Scientist: The target is a DUF4326 domain-containing protein.

Target sequence: MTRLATRVVHCKRERSDVYIGRPSRWGNPFSHLFGTRAQYRVASRKEAIVRYEEWLATQPELMAALPELRGKILGCWCAPQPCHGDVLARLADAAGTA

Starting nanobody sequence: QVQLQESGGGLVQAGGSLRLSCAASGSISSGDILGWYRQAPGKQRELVAAIFDHGNRNYANSVKGRFTISRDNAANTVYLQMNSLKPEDTAVYYCNVVKELYYDDLDEYWGQGTQVTVSS

The predicted pose of the binder on its target:
Amino acid sequence: MTRLATRVVHCKRERSDVYIGRPSRWGNPFSHLFGTRAQYRVASRKEAIVRYEEWLATQPELMAALPELRGKILGCWCAPQPCHGDVLARLADAAGTA
Amino acid sequence: QVQLQESGGGLVQAGGSLRLSCAASGSISSGDILGWYRQAPGKQRELVAAIFDHGNRNYANSVKGRFTISRDNAANTVYLQMNSLKPEDTAVYYCNVVKELYYDDLDEYWGQGTQVTVSS
Repeated sequence: MTRLATRVVHCKRERSDVYIGRPSRWGNPFSHLFGTRAQYRVASRKEAIVRYEEWLATQPELMAALPELRGKILGCWCAPQPCHGDVLARLADAAGTA
Repeated sequence: QVQLQESGGGLVQAGGSLRLSCAASGSISSGDILGWYRQAPGKQRELVAAIFDHGNRNYANSVKGRFTISRDNAANTVYLQMNSLKPEDTAVYYCNVVKELYYDDLDEYWGQGTQVTVSS
């Protein structure tokens, strides 16, 4: 039995169903990069991802919308490097097992 | 730098159509993401449609099958064809360009918005 996994791709390298970068609702407001327009500055990419997951949990409208992402191809700018898209994909896939 | 000017908004009856245009001053490159966002009173701004350099298009679920984004690179213009309009499509519509900077950084440019009002 095969379920459809939510995928994260680079939006310039592959077709995607849902753009998840800024300024979309799914965009990560945390950035480790100097000079970005992200709302919050953090020390590293790992911290940006950790902070994203914590922040997302406080966003009831986004949490309720996670099932819309399940099985979709999510387009971001940083894949295949780790990014907030990995959080979204994991949570979207998990939403179908509860 | 890019400056964006939207046009084509207005009042339309439910079931009707409108075509929004966004003229850009300055360079829009093939690598830019072009999009339309909208904001209804009391709500957060939401992505309506985006078009990528390889021709892929993304749409909000609420507009799929009714709205079409397109671009005319020679005219430096992006369009949103809105068909089968509903009162819930009432919002200010904003044109947006996302430019990739080095090291995964992004720059965002926004128009001033054009009002779309759909009466029942």

Colleague: All structures and binding effects here are computed, not measured.

Scientist: With each chain numbered sequentially, the first design carries p.His54Tyr + p.Tyr103Leu. What happens?

Colleague: Binder His54, in CDR2, hydrogen-bonds to the backbone of target Cys11 and rests against Lys12, while binder Tyr103, in CDR3, has no consistent partner. The pair is predicted to weaken binding, so the starting sequence remains the working design. The variant has no reliably modelled position on the target, and neither substitution can be blamed alone.

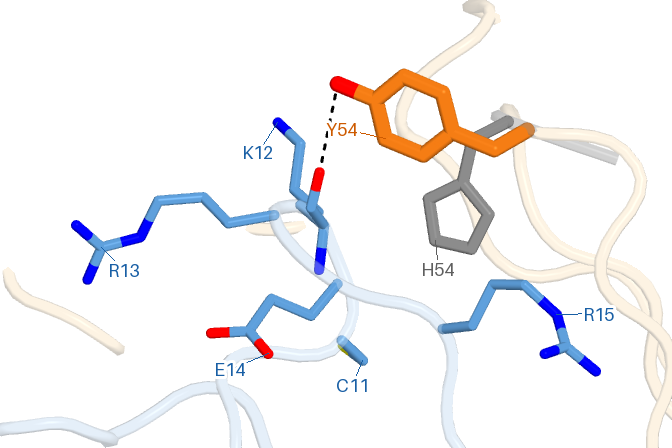
The p.His54Tyr site, with the old side chain gray, the new one orange and target residues Cys11 to Arg15 blue. Each close-up shows one of several predicted models, with close polar atoms joined by dashes; the text counts only contacts that most of the models share.

Scientist: What about p.Asn96Val, at the base of CDR3?

Colleague: Asn96 lies against target Pro23. Predicted binding is reduced with valine, and asparagine stays. A hydrophobic residue might seem a natural neighbor for proline, but the modelled complex is too uncertain to explain the loss.

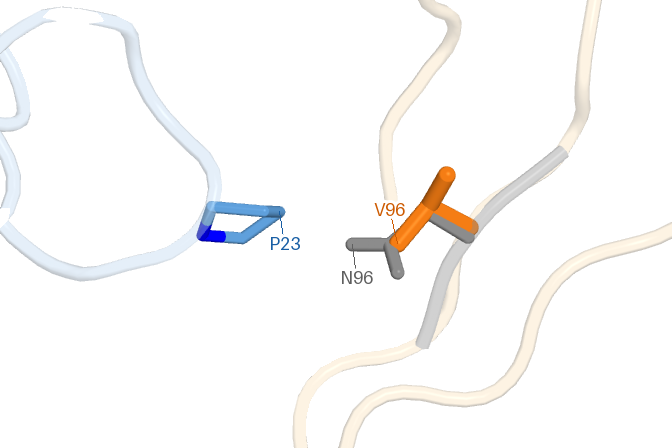
Binder substitution p.Asn96Val beside target Pro23.

Scientist: How does p.Asp107Glu fare?

Colleague: Asp107, in CDR3, forms a salt bridge with target Arg37. Predicted binding is essentially unchanged, and the substitution is not kept. Glutamate retains the charge but makes no lasting target contact, which suggests that this bridge contributes little.

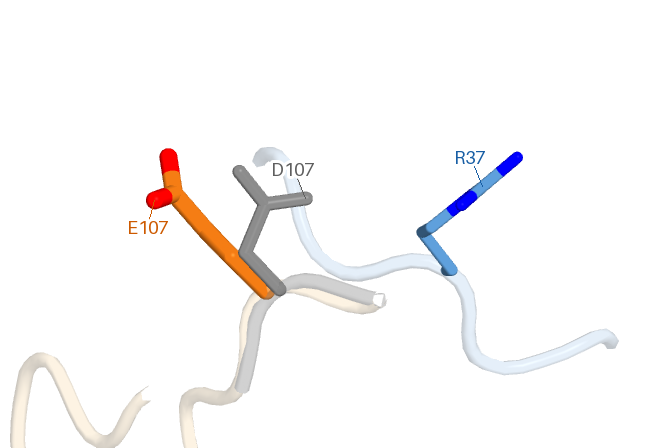
Binder substitution p.Asp107Glu with target Arg37.

Scientist: And p.Ile33Leu, in CDR1?

Colleague: Ile33 sits against the rings of target Tyr19 and Trp77. The leucine version is a better predicted binder and becomes the working design. Its partners are the same, so the contacts alone do not explain the gain. Moving the side chain's branch farther from the backbone may let it fit this aromatic surface more comfortably.

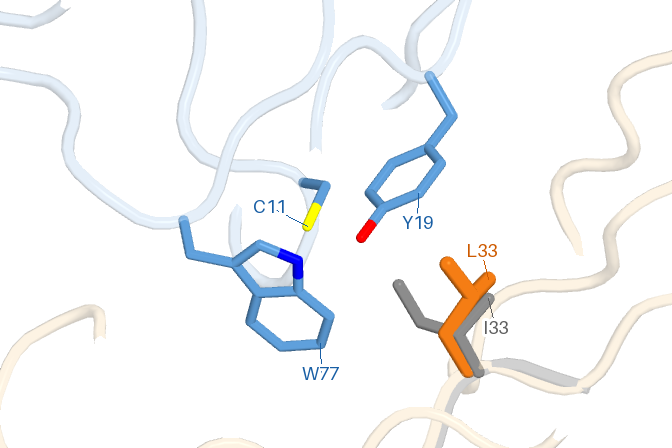
The p.Ile33Leu site with target Cys11, Tyr19 and Trp77.

Scientist: What does p.Val98Tyr + p.Asp104Leu do on that background?

Colleague: Both are in CDR3, where Val98 touches target Trp77 and Asp104 pairs with target Arg45. Predicted binding is greatly reduced, and the pair is dropped. No dependable arrangement of the complex emerges. Crowding by tyrosine and loss of the negative charge are both plausible causes, but this design cannot separate them.

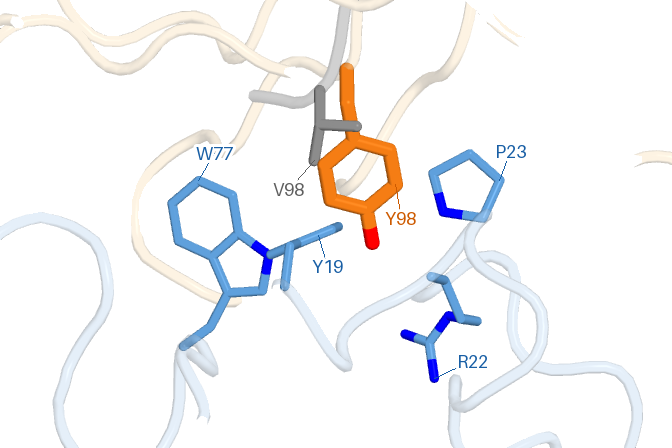
The p.Val98Tyr site with target Tyr19, Arg22, Pro23 and Trp77.

Scientist: How about p.Asp104Tyr + p.Glu108Ser?

Colleague: Asp104 has its salt bridge to target Arg45, while Glu108, also in CDR3, bridges to target Arg22 and touches Pro23. Predicted binding stays about level, so the working design stands. Tyr104 finds no steady partner, and Ser108 only grazes target Pro23. These bridges seem dispensable in this setting, perhaps because pairing charges repays little more than the cost of taking them out of water.

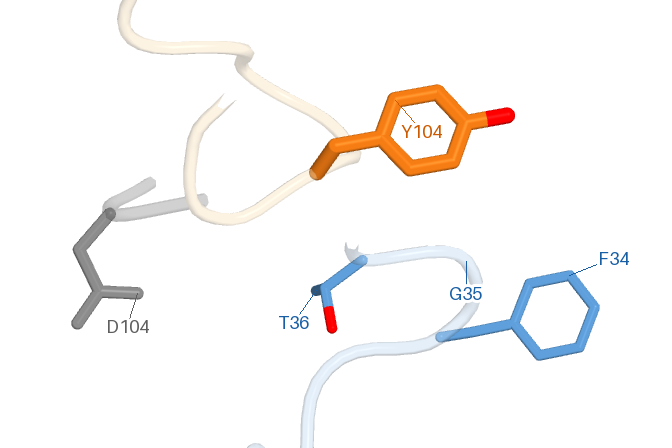
The p.Asp104Tyr site near target Phe34, Gly35 and Thr36, with the old binder overlaid on the new pose.

Scientist: What comes of p.Gly31Tyr + p.Glu100Gly?

Colleague: Gly31, in CDR1, just brushes target Lys12 and Trp77. Glu100, in CDR3, forms a salt bridge with that lysine and leans on that tryptophan. Together the substitutions are predicted to strengthen binding, and both join the working design.

Tyr31 has no consistent contact and Gly100 scarcely reaches Trp77, but binder Asp32 now lies against target Lys12 and Trp77 and takes over the salt bridge. Elsewhere, binder Asp105, Leu106 and Glu108 lose their respective contacts with target Leu33, Trp77 and Arg22. Removing the glutamate may make room for Asp32 and let CDR3 resettle, though neither substitution can be credited alone.

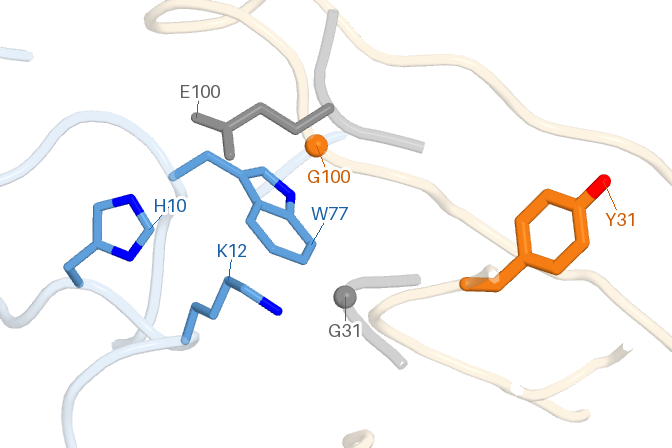
Binder substitutions p.Gly31Tyr + p.Glu100Gly with target His10, Lys12 and Trp77.

Scientist: Suppose that position changes again, with p.Gly100Phe?

Colleague: Gly100 has only its glancing contact with target Trp77. Phenylalanine gives a far poorer predicted binder, so glycine stays. The ring does meet Trp77, and binder Leu106 reaches target Arg22. However, binder Tyr102 loses target Leu33, and binder Tyr103, by now part of the interface, loses target Cys78 and its hydrogen bond to the Pro82 backbone. Bulk at position 100 probably displaces the neighboring stretch of loop.

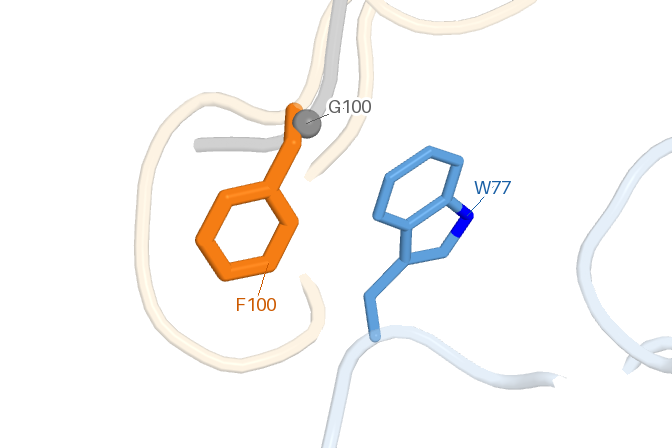
Binder substitution p.Gly100Phe beside target Trp77.

Scientist: What is the effect of p.Asp105Phe?

Colleague: Asp105, in CDR3, rests on target Thr36. The substitution is predicted to weaken binding and is set aside. Phenylalanine touches target Gly35 and Thr36, binder Tyr103 gains a hydrogen bond to target Arg45, and binder Leu106 meets target Arg22 and Trp77. Those additions do not explain the decline, though a nonpolar ring may be ill suited beside the target loop's polar backbone.

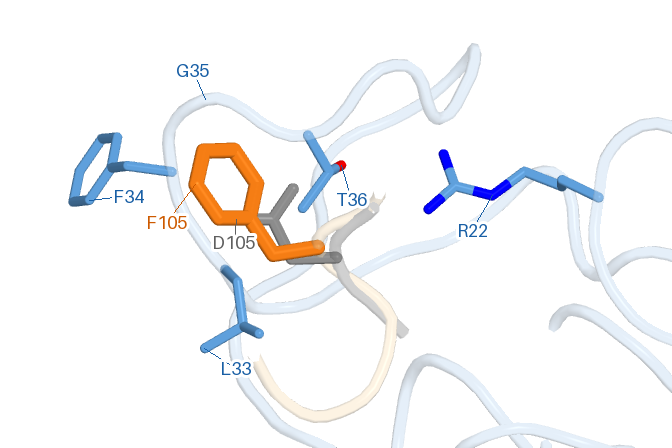
The p.Asp105Phe site with target Arg22 and Leu33 to Thr36.

Scientist: And p.Asn58Phe, in CDR2?

Colleague: Asn58 hydrogen-bonds to the target backbone at Ser16 and Tyr19. This design is a poorer predicted binder, so asparagine is retained. The ring lies along target Ser16 to Tyr19 but cannot replace those bonds, a likely reason for the loss. Packing also shifts: binder Phe52 gains target Lys12 and Trp77, while binder Leu33 loses target Trp77 and framework Leu47 loses target Tyr19.

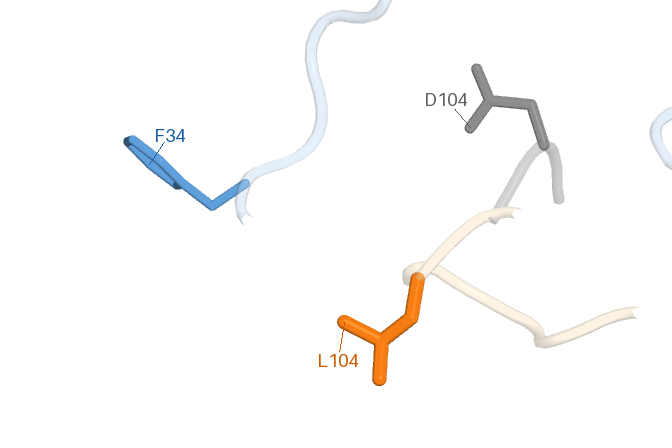
The p.Asp104Leu site near target Phe34, with the old binder overlaid on the new pose.

Scientist: What about p.Asp104Leu on its own?

Colleague: In this working design, Asp104 holds target Arg22 through a salt bridge and a backbone hydrogen bond, and also hydrogen-bonds to target Ser31. Predicted binding is sharply reduced, and aspartate stays. Leucine merely skims target Leu33 to Thr36, while binder Leu47, Tyr102 and Tyr103 lose target Tyr19, Leu33 and His32, respectively. Aspartate probably anchors the loop now. Its replacement by tyrosine, alongside p.Glu108Ser, is tolerated in the earlier background, where it pairs with target Arg45 instead.

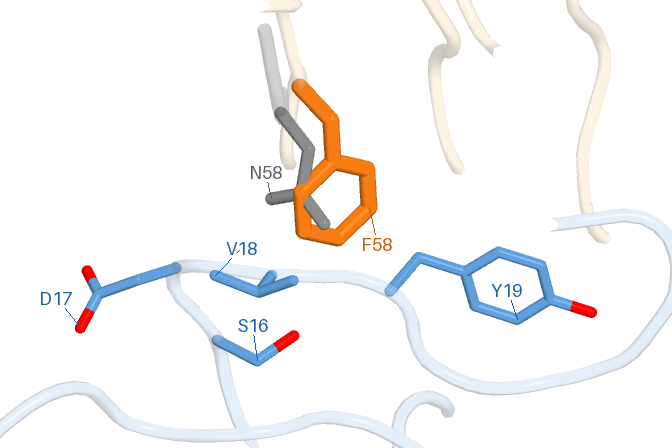
The p.Asn58Phe site with target Ser16, Asp17, Val18 and Tyr19.

Scientist: How does p.Asp105Gln turn out?

Colleague: Asp105 again starts with only target Thr36 as a partner. Predicted binding is improved, and glutamine enters the working design. It touches target Leu33 and Thr36 and hydrogen-bonds to the Phe34 backbone. Binder Leu106 also regains target Trp77, and Asp104 settles against target Arg22. Unlike aspartate or phenylalanine, glutamine offers a side-chain hydrogen bond donor, which may be what suits this backbone.

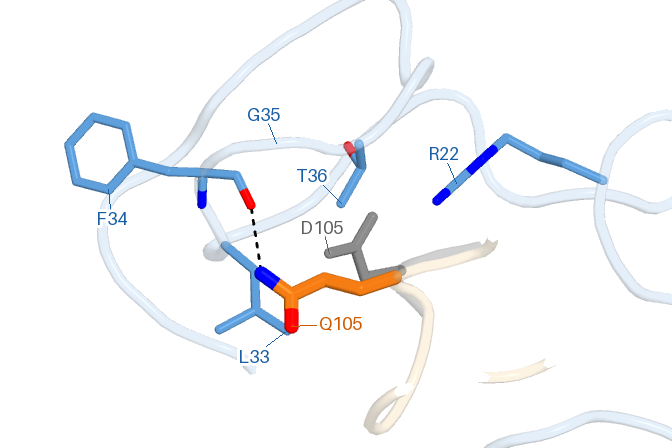
The p.Asp105Gln site with target Arg22 and Leu33 to Thr36.

Scientist: What happens with p.Tyr103Phe?

Colleague: Tyr103 nestles among target His32, Leu33, Arg45, Cys78 and Gln81, and hydrogen-bonds to the Pro82 backbone. Removing its hydroxyl is predicted to weaken binding, so tyrosine remains. Phenylalanine keeps the same packing partners but lacks the hydrogen bond, which points to that bond as the useful difference.

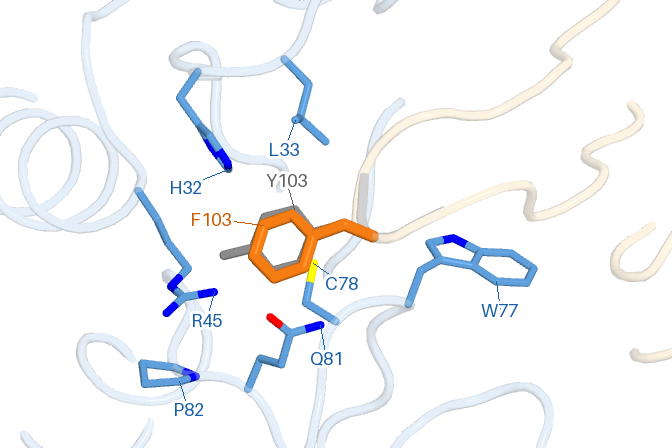
The p.Tyr103Phe site with target His32, Leu33, Arg45, Cys78, Gln81 and Pro82.

Scientist: And p.Phe52Arg?

Colleague: Phe52, in CDR2, lies against target Cys11 and Tyr19. The arginine version is a much poorer predicted binder and is discarded. Its placement is too uncertain to read contacts from. Arginine presumably gives up hydrophobic packing while bringing positive charge near target Lys12.

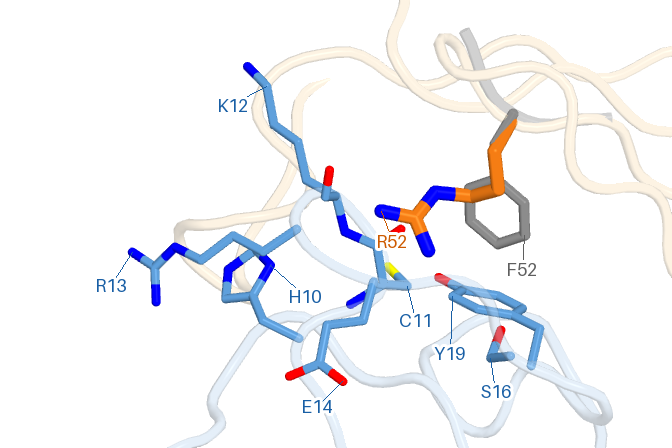
The p.Phe52Arg variant overlaid on the earlier pose, near target His10 to Glu14, Ser16 and Tyr19.

Scientist: What does p.Tyr103Leu do by itself?

Colleague: Tyr103 has the same cluster of neighbors and its bond to target Pro82. Predicted binding is reduced, leaving the working design as it is. Leucine reaches only target Leu33 and Cys78. Taken with the phenylalanine result, this suggests that the site favors a ring long enough to deliver a hydroxyl to the backbone.

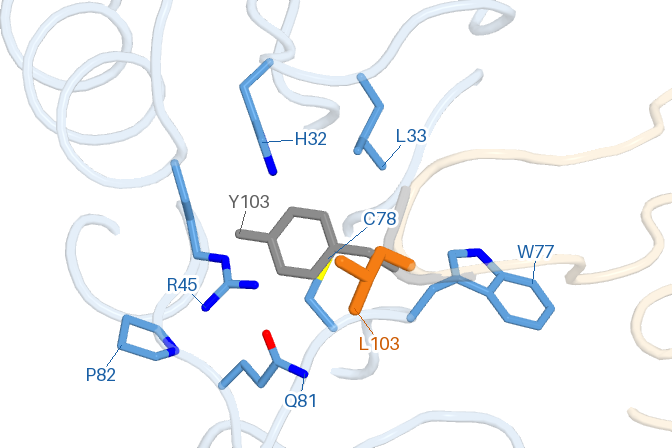
The p.Tyr103Leu site with target His32, Leu33, Arg45, Cys78, Gln81 and Pro82.

Scientist: How about p.Asp32Tyr, in CDR1?

Colleague: Asp32 touches target Lys12 and Trp77 and forms a salt bridge with the lysine. Tyrosine is predicted to weaken binding severely and is not adopted. The resulting complex cannot be modelled with confidence, but a small acid probably suits this spot beside a positive charge better than a bulky neutral ring does.

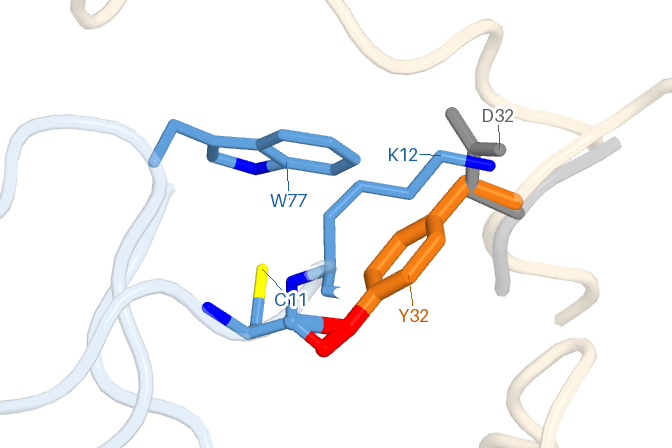
The p.Asp32Tyr site with target Cys11, Lys12 and Trp77.

Scientist: What about p.Tyr102Phe + p.Leu106Phe, in CDR3?

Colleague: Tyr102 rests on target Leu33, and Leu106 on target Trp77. Predicted binding is greatly reduced, and neither substitution is kept. Both contacts persist, Phe106 adds target Arg22, and binder Glu108 trades its backbone hydrogen bond to target Arg37 for a salt bridge. These changes do not explain so large a drop or show which substitution causes it.

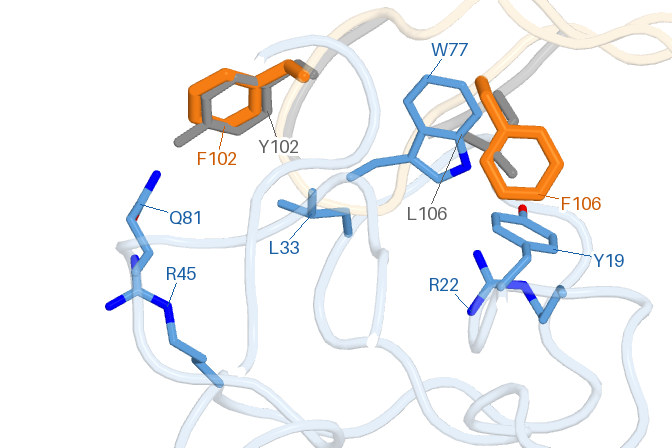
Binder substitutions p.Tyr102Phe + p.Leu106Phe with target residues including Arg22, Leu33 and Trp77.

Scientist: Which design is best overall?

Colleague: The one carrying p.Gly31Tyr + p.Ile33Leu + p.Glu100Gly + p.Asp105Gln. It is a far better predicted binder than the starting nanobody, and its interface is modelled with confidence.

Its sequence: QVQLQESGGGLVQAGGSLRLSCAASGSISSYDLLGWYRQAPGKQRELVAAIFDHGNRNYANSVKGRFTISRDNAANTVYLQMNSLKPEDTAVYYCNVVKGLYYDQLDEYWGQGTQVTVSS

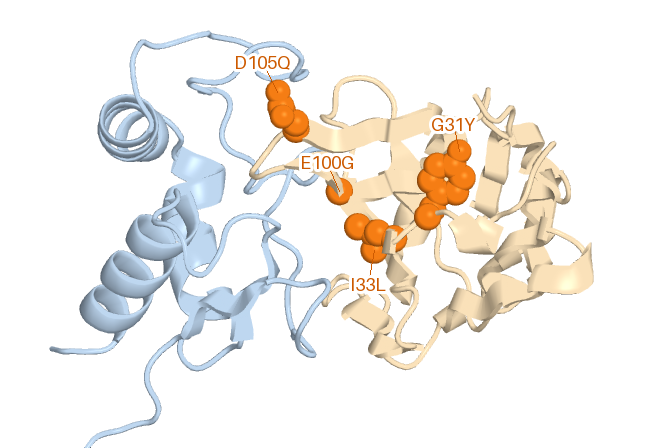
The whole final complex, with the target pale blue, the binder pale orange and side chains that differ from the start as orange spheres.

Scientist: So what does this target want from a binder?

Colleague: The predictions favor hydrophobic cover for target Tyr19 and Trp77, supplied by binder Leu33, Leu47, Phe52, Val98 and Leu106. Around it, they favor polar side chains that hydrogen-bond to the target backbone: His54, Asn56 and Asn58 in CDR2, and Tyr103 and Gln105 in CDR3. They also favor aspartates at binder positions 32 and 104, facing target Lys12 and Arg22, and glycine at 100, as introduced together with Tyr31.

They disfavor phenylalanine at binder positions 58, 100 and 105, arginine at 52, valine at 96, paired phenylalanines at 102 and 106, and loss of the Tyr103 hydroxyl. Extra contact from a larger side chain is not enough to improve predicted binding, especially when it costs a hydrogen bond to the target backbone.